The target is a DUF4760 domain-containing protein.

Target sequence: MEKETWALLGAAAAVAAPLIFNTVKEAVWETKKRKREERHIVIQLIFLLDNYISQCEFLSYNEGIYDPQLEYKVTAYEKPDLRLSSIKGDFKYLDADLLYRLHSIDSKRAQVISELSNLDDSYFEDAPDCTGYYAKRQELYAKHGLYVINLSEDICRKFKIKHVSWDGGFNPATSIREQLTQIRASRSRAKLRSMERYAKRVAEKQRKLIQS

Starting minibinder sequence: MTKEEALFKDFMQKFHALKELKAKNAEALKSGDKDALLKAYDEHDEKKNEINAEYSKDYLEAKASE

Predicted structure:
Amino acid sequence: MEKETWALLGAAAAVAAPLIFNTVKEAVWETKKRKREERHIVIQLIFLLDNYISQCEFLSYNEGIYDPQLEYKVTAYEKPDLRLSSIKGDFKYLDADLLYRLHSIDSKRAQVISELSNLDDSYFEDAPDCTGYYAKRQELYAKHGLYVINLSEDICRKFKIKHVSWDGGFNPATSIREQLTQIRASRSRAKLRSMERYAKRVAEKQRKLIQS
Amino acid sequence: MTKEEALFKDFMQKFHALKELKAKNAEALKSGDKDALLKAYDEHDEKKNEINAEYSKDYLEAKASE
Repeated sequence: MEKETWALLGAAAAVAAPLIFNTVKEAVWETKKRKREERHIVIQLIFLLDNYISQCEFLSYNEGIYDPQLEYKVTAYEKPDLRLSSIKGDFKYLDADLLYRLHSIDSKRAQVISELSNLDDSYFEDAPDCTGYYAKRQELYAKHGLYVINLSEDICRKFKIKHVSWDGGFNPATSIREQLTQIRASRSRAKLRSMERYAKRVAEKQRKLIQS
Repeated sequence: MTKEEALFKDFMQKFHALKELKAKNAEALKSGDKDALLKAYDEHDEKKNEINAEYSKDYLEAKASE
């Protein structure tokens, strides 16, 4: 390599080094800004998710509101509301996977609402109590709540944020899982009691036939 | 805090306080004793119905006063 070539390489390095340093500095600054803005949004989001999960927990326990004047059940809270519009910050800083999963909450809530609107008449046989309808509603919102809890836990894990609001024995995941167990047990209990009544009626009819 | 938010929190607090009855249900389920399980679930349902009835009354009274 000629001596003039070495001199040109040295001159090119002397010009390029400050440009490379400034480019790296700007990239580091933008990365830090993006992470800071994302964390600011995520902290707000965790509080909104906690409130949404509490609404799902309520819906998993509520059996409707009996109004004595109407002699019928009404619903106080039709659906949970995430209220993402209350978050301050630019959502362009959020990870695309996180944005997709947040939109999935609304999509899954719409599926719950659609499934409830399409229930057949057997869920309303005991109107005005509508116990079949409200048991199904409780089950669907319990499962929806668990989905949102799993998302919230994943976010907290990814951003290394502790879920302090669930300290002190109020774990909504445990509460919702216990309620799902109760809903399934109540369904089984009703089936057992119905089978017992039927067996007693068959035995009574057979006894009467023998006595003729 | 609004009246509705207070009633919501009271409702959930009362259900959280049923931990002992939920534990009885879990033990009865593990035992395989069907009569114990049915009795434990009936006791839990009775308390659940009381909480729901109280919430319904309080909710309707709060709405009527507005």

All structures and effects on binding described here come from a prediction model, not from experiments at the bench.

The first trial, Asp42→His/Asp45→Thr on the binder's second helix, is computed to be strongly unfavorable against the starting design. Both aspartates form salt bridges with target Arg189, and Asp42 also reaches target Arg193. Without them the binder cannot be placed reliably. These arginines probably need an acidic partner, though the two substitutions cannot be weighed separately.

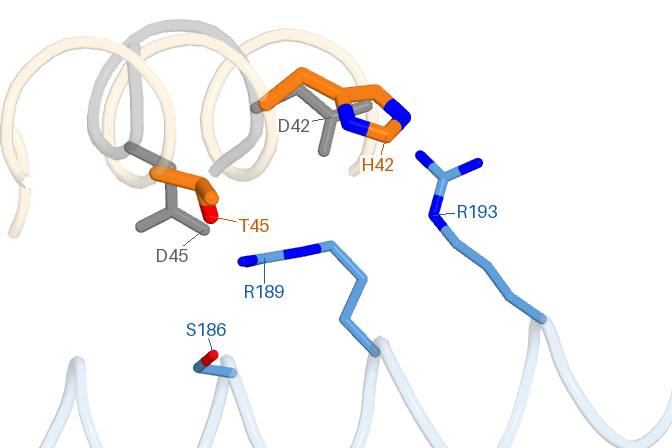
Asp42→His/Asp45→Thr overlaid on the earlier pose near target Ser186, Arg189 and Arg193, with old side chains gray, new ones orange and target residues blue. Throughout, dashed lines are the polar contacts of just the one model drawn; a bond that most other predictions lack is treated as absent in the text.

With Met12→Val/Ser56→Ala, one substitution on each helix, predicted affinity is far lower. Binder Met12 lies against target Glu57, Phe58 and Tyr61, and binder Ser56 against target Ile65. The variant has no dependable binding mode. Short, branched valine may fail to span the surface methionine covers, but the lost serine hydroxyl could also matter.

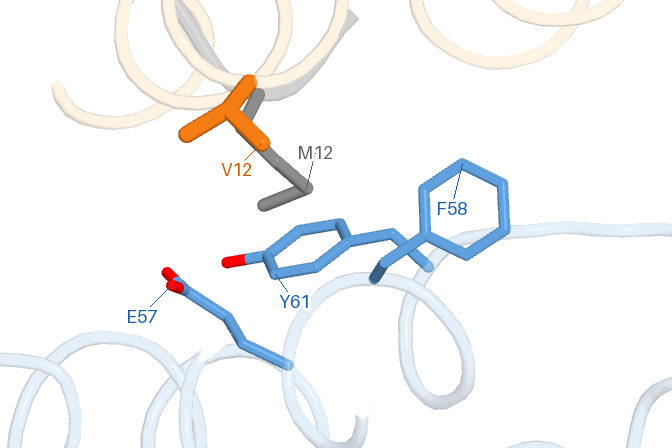
Met12→Val overlaid on the earlier pose, with target Glu57, Phe58 and Tyr61.

Asn52→Arg, on the second helix, is computed to be unfavorable. The asparagine rests against target Glu63, so a positive charge might seem a natural fit. Yet the modelled complex becomes uncertain, leaving no new contacts to interpret. Arginine may simply be too long for this spot.

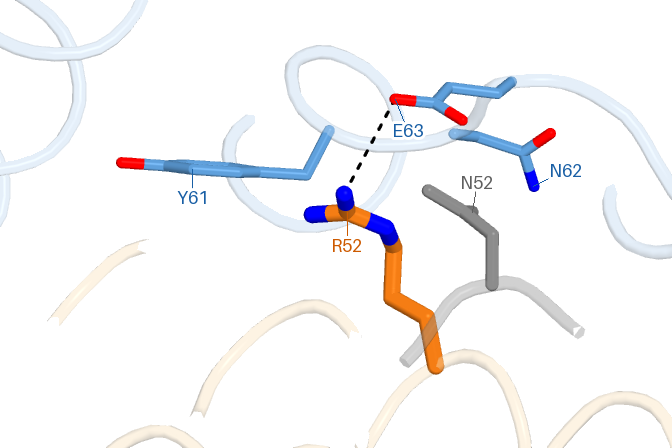
Asn52→Arg beside target Tyr61, Asn62 and Glu63.

A turn farther along, Ser56→Val gives much lower predicted affinity. Serine touches target Ile65, which could in principle welcome a hydrophobic neighbor, but with valine the binder has no trustworthy placement. The likely reading is that a branched side chain crowds a close approach to the target's strand.

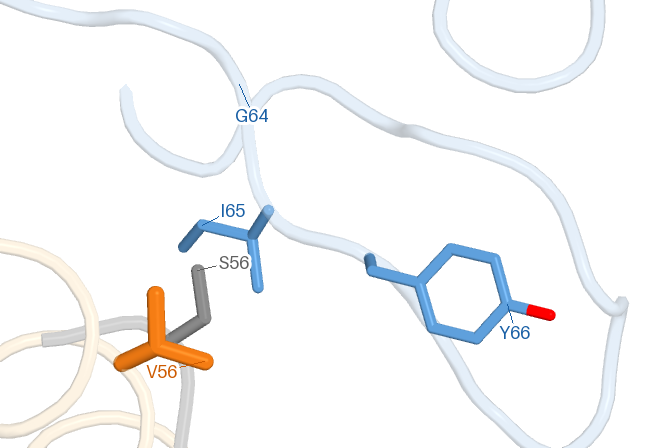
Ser56→Val with target Gly64, Ile65 and Tyr66.

The pair Lys22→Tyr/Asp45→Glu leaves predicted affinity about the same, so the starting design remains the running best. On the first helix, tyrosine keeps lysine's hydrogen bond to target Tyr61 and its contact with target Glu178, but gives up the salt bridge to that glutamate. Binder Glu45 still pairs with target Arg189, while binder Lys48 loses its salt bridge to target Glu63.

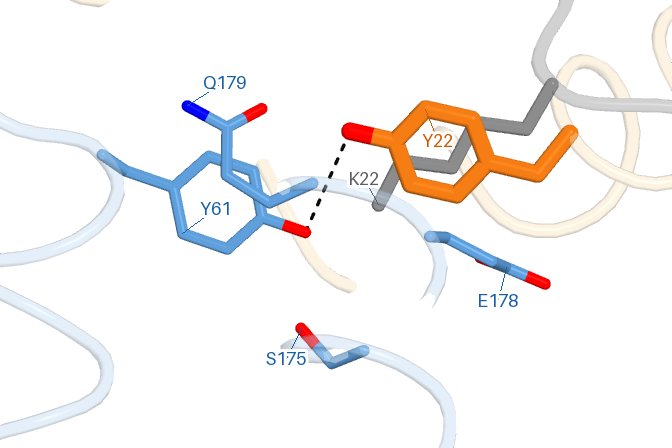
Lys22→Tyr among target Tyr61, Ser175, Glu178 and Gln179.

His44→Trp, on the second helix, is computed to be strongly favorable and becomes the running best. Both rings lie against target Gln182, and the new contacts appear elsewhere: the backbone of binder Lys22 hydrogen-bonds to that glutamine, and binder Leu29 meets target Arg184 and Ala185. The larger indole plausibly fills space that helps both binder helices settle against this target helix.

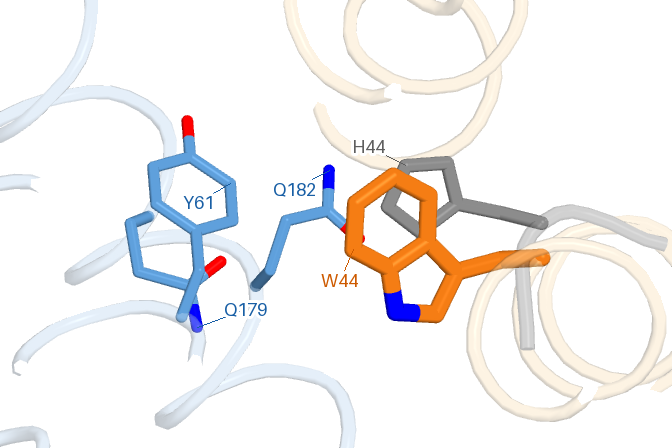
His44→Trp with target Tyr61, Gln179 and Gln182.

On the Trp44 design, His16→Tyr/Lys22→Tyr lowers predicted affinity. Binder Tyr16 preserves histidine's hydrogen bond to target Glu57 and its contact with Phe170, and also reaches Ser175. Binder Tyr22, however, lacks both the salt bridge to target Glu178 and the backbone hydrogen bond to target Gln182. Some packing slips elsewhere, including binder Leu29 against target Arg184. This trial alone cannot divide the cost between the two tyrosines.

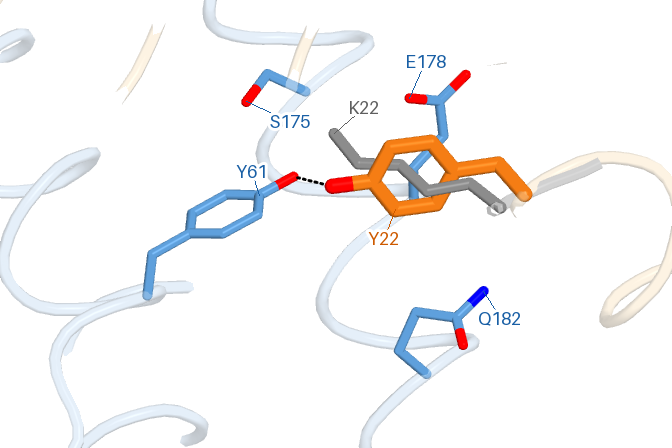
Lys22→Tyr near target Tyr61, Ser175, Glu178 and Gln182.

Predicted affinity for Phe11→Leu/Tyr55→Met is far below that of the running best. The original rings converge on target Phe58 from different helices, with Phe11 also touching target Tyr61 and Asn62, and Tyr55 touching target Ile65. The replacements are hydrophobic too, yet no convincing complex emerges. This patch seems to need aromatic size or shape at one or both positions.

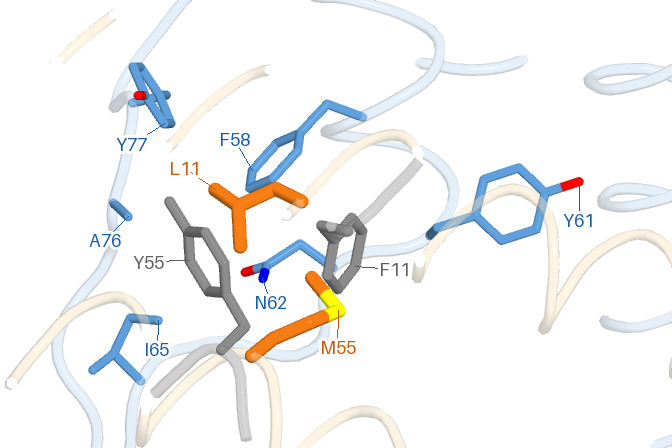
Phe11→Leu/Tyr55→Met overlaid on the earlier pose, with target Phe58, Tyr61, Asn62, Ile65, Ala76 and Tyr77.

Near the binder's amino terminus, Glu4→Tyr is computed to be neutral and is not kept. Glutamate only grazes target Tyr77, and tyrosine finds no consistent partner. The position appears too peripheral for a larger ring to contribute.

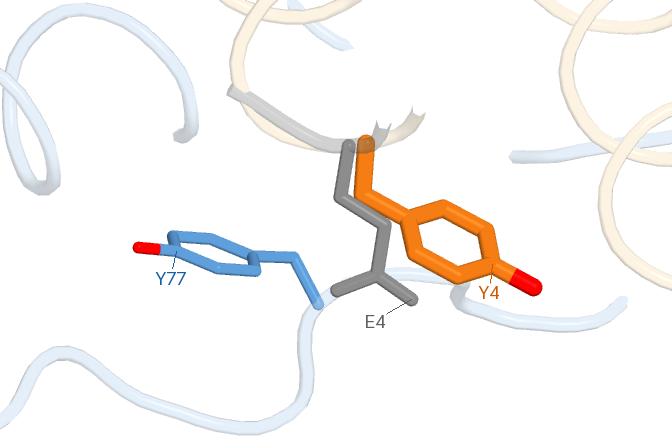
Glu4→Tyr and target Tyr77.

Lys22→Tyr by itself is computed to be unfavorable. The hydrogen bond to target Tyr61 survives, but the salt bridge to Glu178 and the contacts with Gln182 disappear. Binder Leu29 also leaves target Arg184 and Ala185, and binder Leu38 leaves target Arg193. Lysine may support the seating that arrived with Trp44, which would explain why tyrosine was tolerated before then, although that earlier variant also carried Glu45.

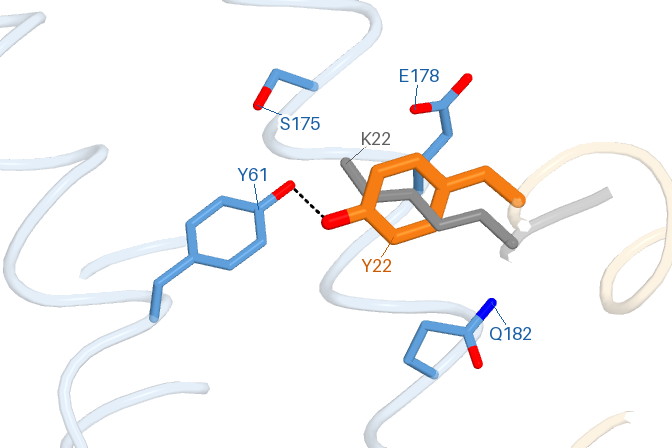
Lys22→Tyr with target Tyr61, Ser175, Glu178 and Gln182.

For Phe15→Met/Tyr41→Arg, predicted affinity is much lower. On the first helix Phe15 leans on target Tyr61, while on the second Tyr41 lies along target Ala185, Ser186 and Arg189. The variant's position on the target is unresolved. Losing either ring could be responsible, as could putting a positive charge beside target Arg189.

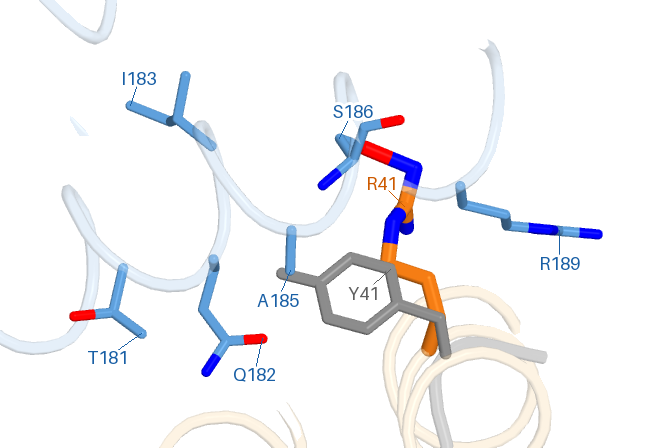
Tyr41→Arg facing target Thr181, Gln182, Ile183, Ala185, Ser186 and Arg189.

Phe11→Arg/Lys22→Ser, both on the first helix, is computed to be strongly unfavorable. Arg11 still touches target Phe58 and Tyr61 and hydrogen-bonds to the latter's backbone, but loses target Asn62. Ser22 retains only the hydrogen bond from its own backbone to target Gln182, and farther off, binder Asp42 parts from target Arg193. A charge in the aromatic patch and a side chain too short to reach target Glu178 could each be costly.

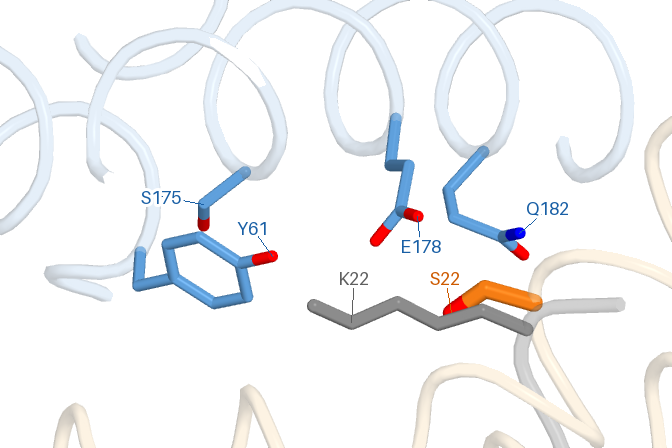
Lys22→Ser with target Tyr61, Ser175, Glu178 and Gln182.

With His16→Arg, predicted affinity is higher, and this variant becomes the running best. Histidine's hydrogen bond to target Glu57 turns into a salt bridge, contact with target Phe170 persists, and binder Trp44 now reaches target Tyr61. Arginine probably suits this first-helix site because it offers the carboxylate a full positive charge on a long, adaptable side chain.

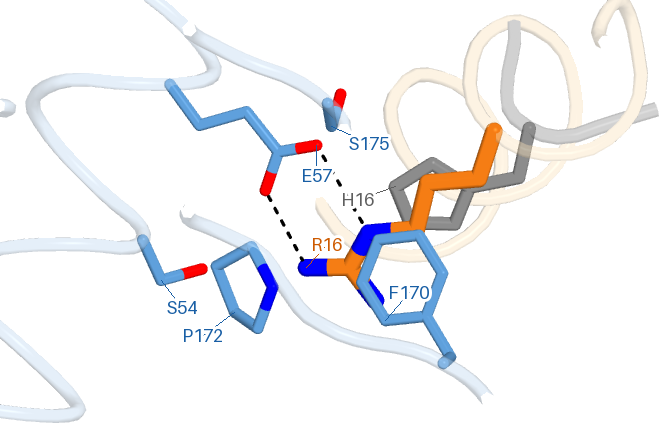
His16→Arg among target Ser54, Glu57, Phe170, Pro172 and Ser175.

Phe8→Gln, early in the first helix, leaves predicted affinity essentially unchanged, and the running best stands. Phenylalanine covers target Ser54, Gln55, Phe58 and Tyr77, whereas glutamine touches only Phe58. Binder Trp44 loses target Tyr61, but binder Asp45 pairs with target Arg189 and binder Ser56 hydrogen-bonds to the backbone of target Tyr66. Either these shifts cancel, or the ring contributes less than its footprint suggests.

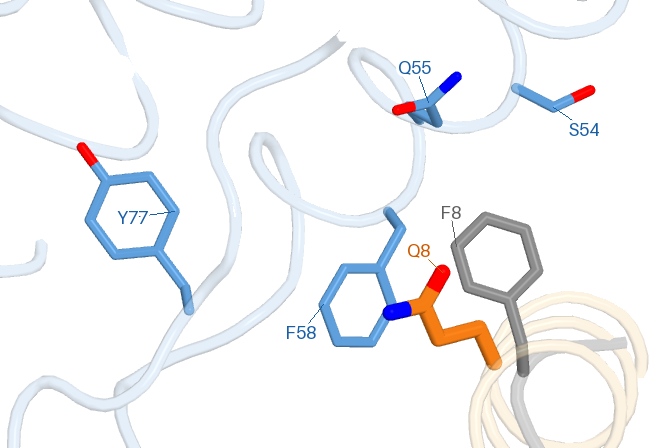
Phe8→Gln with target Ser54, Gln55, Phe58 and Tyr77.

The combination Phe8→Gln/Asn25→Val is computed to be favorable, and both substitutions enter the running best. Gln8 again keeps only target Phe58. Farther along the same helix, Val25 stays against target Gln182 without asparagine's hydrogen bond. Since Gln8 alone is neutral, the gain likely comes from Val25 or from the pairing. The contacts do not explain it, though a nonpolar side chain might sit better where the binder's helices meet the target.

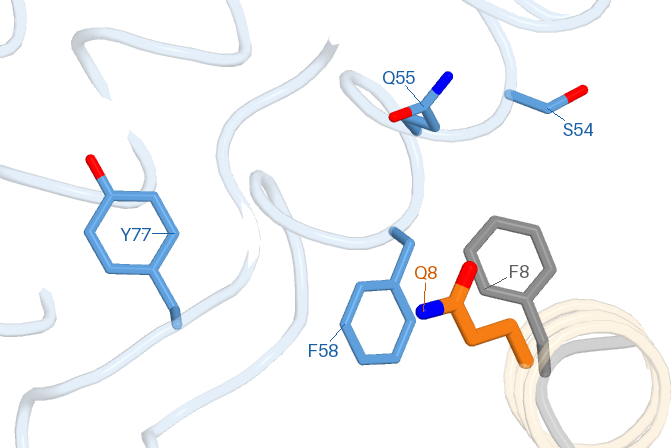
Phe8→Gln beside target Ser54, Gln55, Phe58 and Tyr77.

On the second helix, Leu38→Glu makes no appreciable difference to predicted affinity and is set aside. Leucine lies against target Arg189, Leu192 and Arg193, while glutamate forms salt bridges with both arginines. Binder Lys34 also pairs with target Glu196, but binder Asp42 loses its bridge to target Arg193. The new charge seems to trade one set of interactions for another.

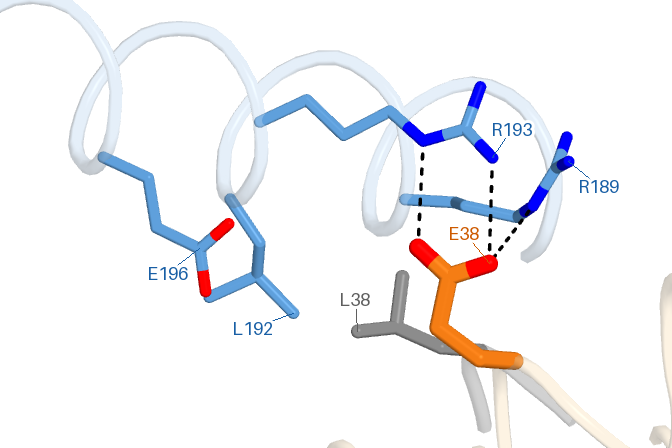
Leu38→Glu with target Arg189, Leu192, Arg193 and Glu196.

Arg16→Ile/Tyr55→Thr has lower predicted affinity than the running best. Isoleucine touches target Phe170 but cannot replace the salt bridge to Glu57. Threonine gives up tyrosine's packing against target Phe58 and Ile65 and only brushes Tyr77. Either loss could account for the result, and contacts gained elsewhere, including a hydrogen bond from binder Asn52 to target Glu63, apparently do not compensate.

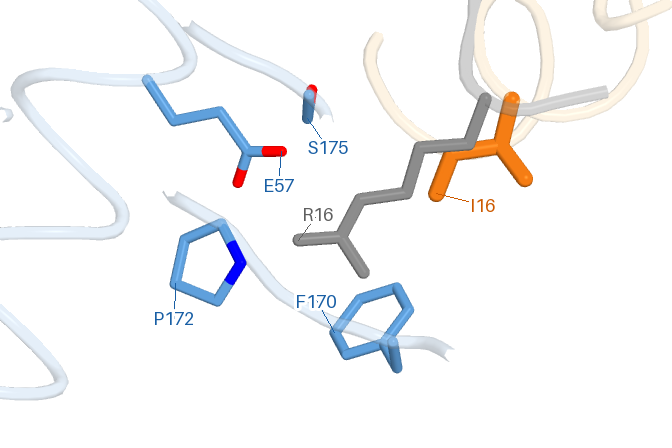
Arg16→Ile near target Glu57, Phe170, Pro172 and Ser175.

Lys48→Arg, in the middle of the second helix, is computed to be neutral and is not carried forward. Both side chains form a salt bridge with target Glu63. Arginine loses lysine's packing against that residue, while binder Asn52 gains a hydrogen bond to it. Either positive side chain seems adequate here.

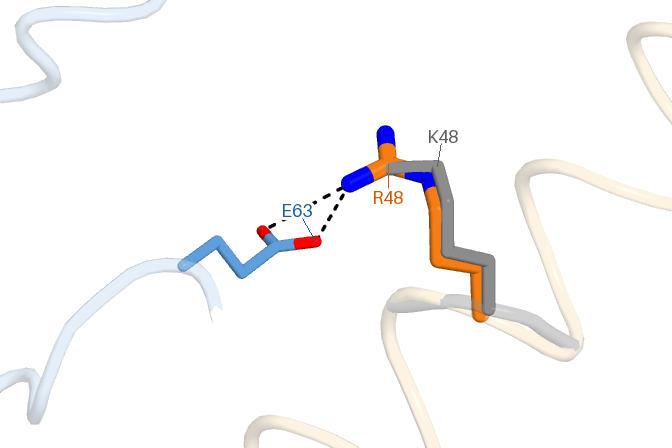
Lys48→Arg and target Glu63.

The best design overall carries Phe8→Gln/His16→Arg/Asn25→Val/His44→Trp. Its interface is modelled with confidence, and its predicted affinity is far higher than that of the starting design.

Final sequence: MTKEEALQKDFMQKFRALKELKAKVAEALKSGDKDALLKAYDEWDEKKNEINAEYSKDYLEAKASE

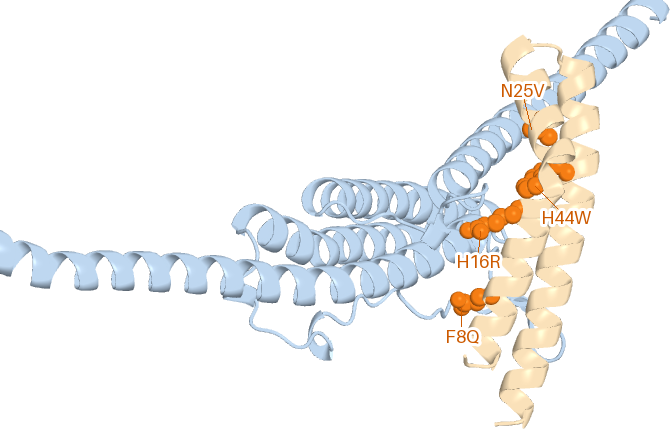
The whole final complex, with the target pale blue, the binder pale orange and the side chains that differ from the start as orange spheres.

The predictions favor a binder that meets the target's Phe58, Tyr61 and Ile65 with large hydrophobic side chains, here Phe11, Met12, Phe15 and Tyr55. Every variant that replaces one of these fares worse, although each also carries a second substitution. Binder positions 4 and 8, at the edge of that patch, are more forgiving. Along target Glu63 to Tyr66, compact polar residues are preferred: binder Asn52 over arginine and Ser56 over valine.

Around target Gln182, the largest computed gain comes from tryptophan at binder position 44. Valine appears to suit position 25, and once Trp44 is present, position 22 is better as lysine, reaching target Tyr61 and Glu178, than as tyrosine. Binder Leu29, Leu38 and Tyr41 continue the packing along the same target helix.

Around these surfaces, the predictions favor matched charges: binder Arg16 for target Glu57, lysine or arginine at binder position 48 for target Glu63, and acidic residues at binder positions 42 and 45 near target Arg189 and Arg193. They argue against removing both of those acids together or shrinking the central hydrophobic side chains, and a further acid facing the already paired arginines brings no predicted gain.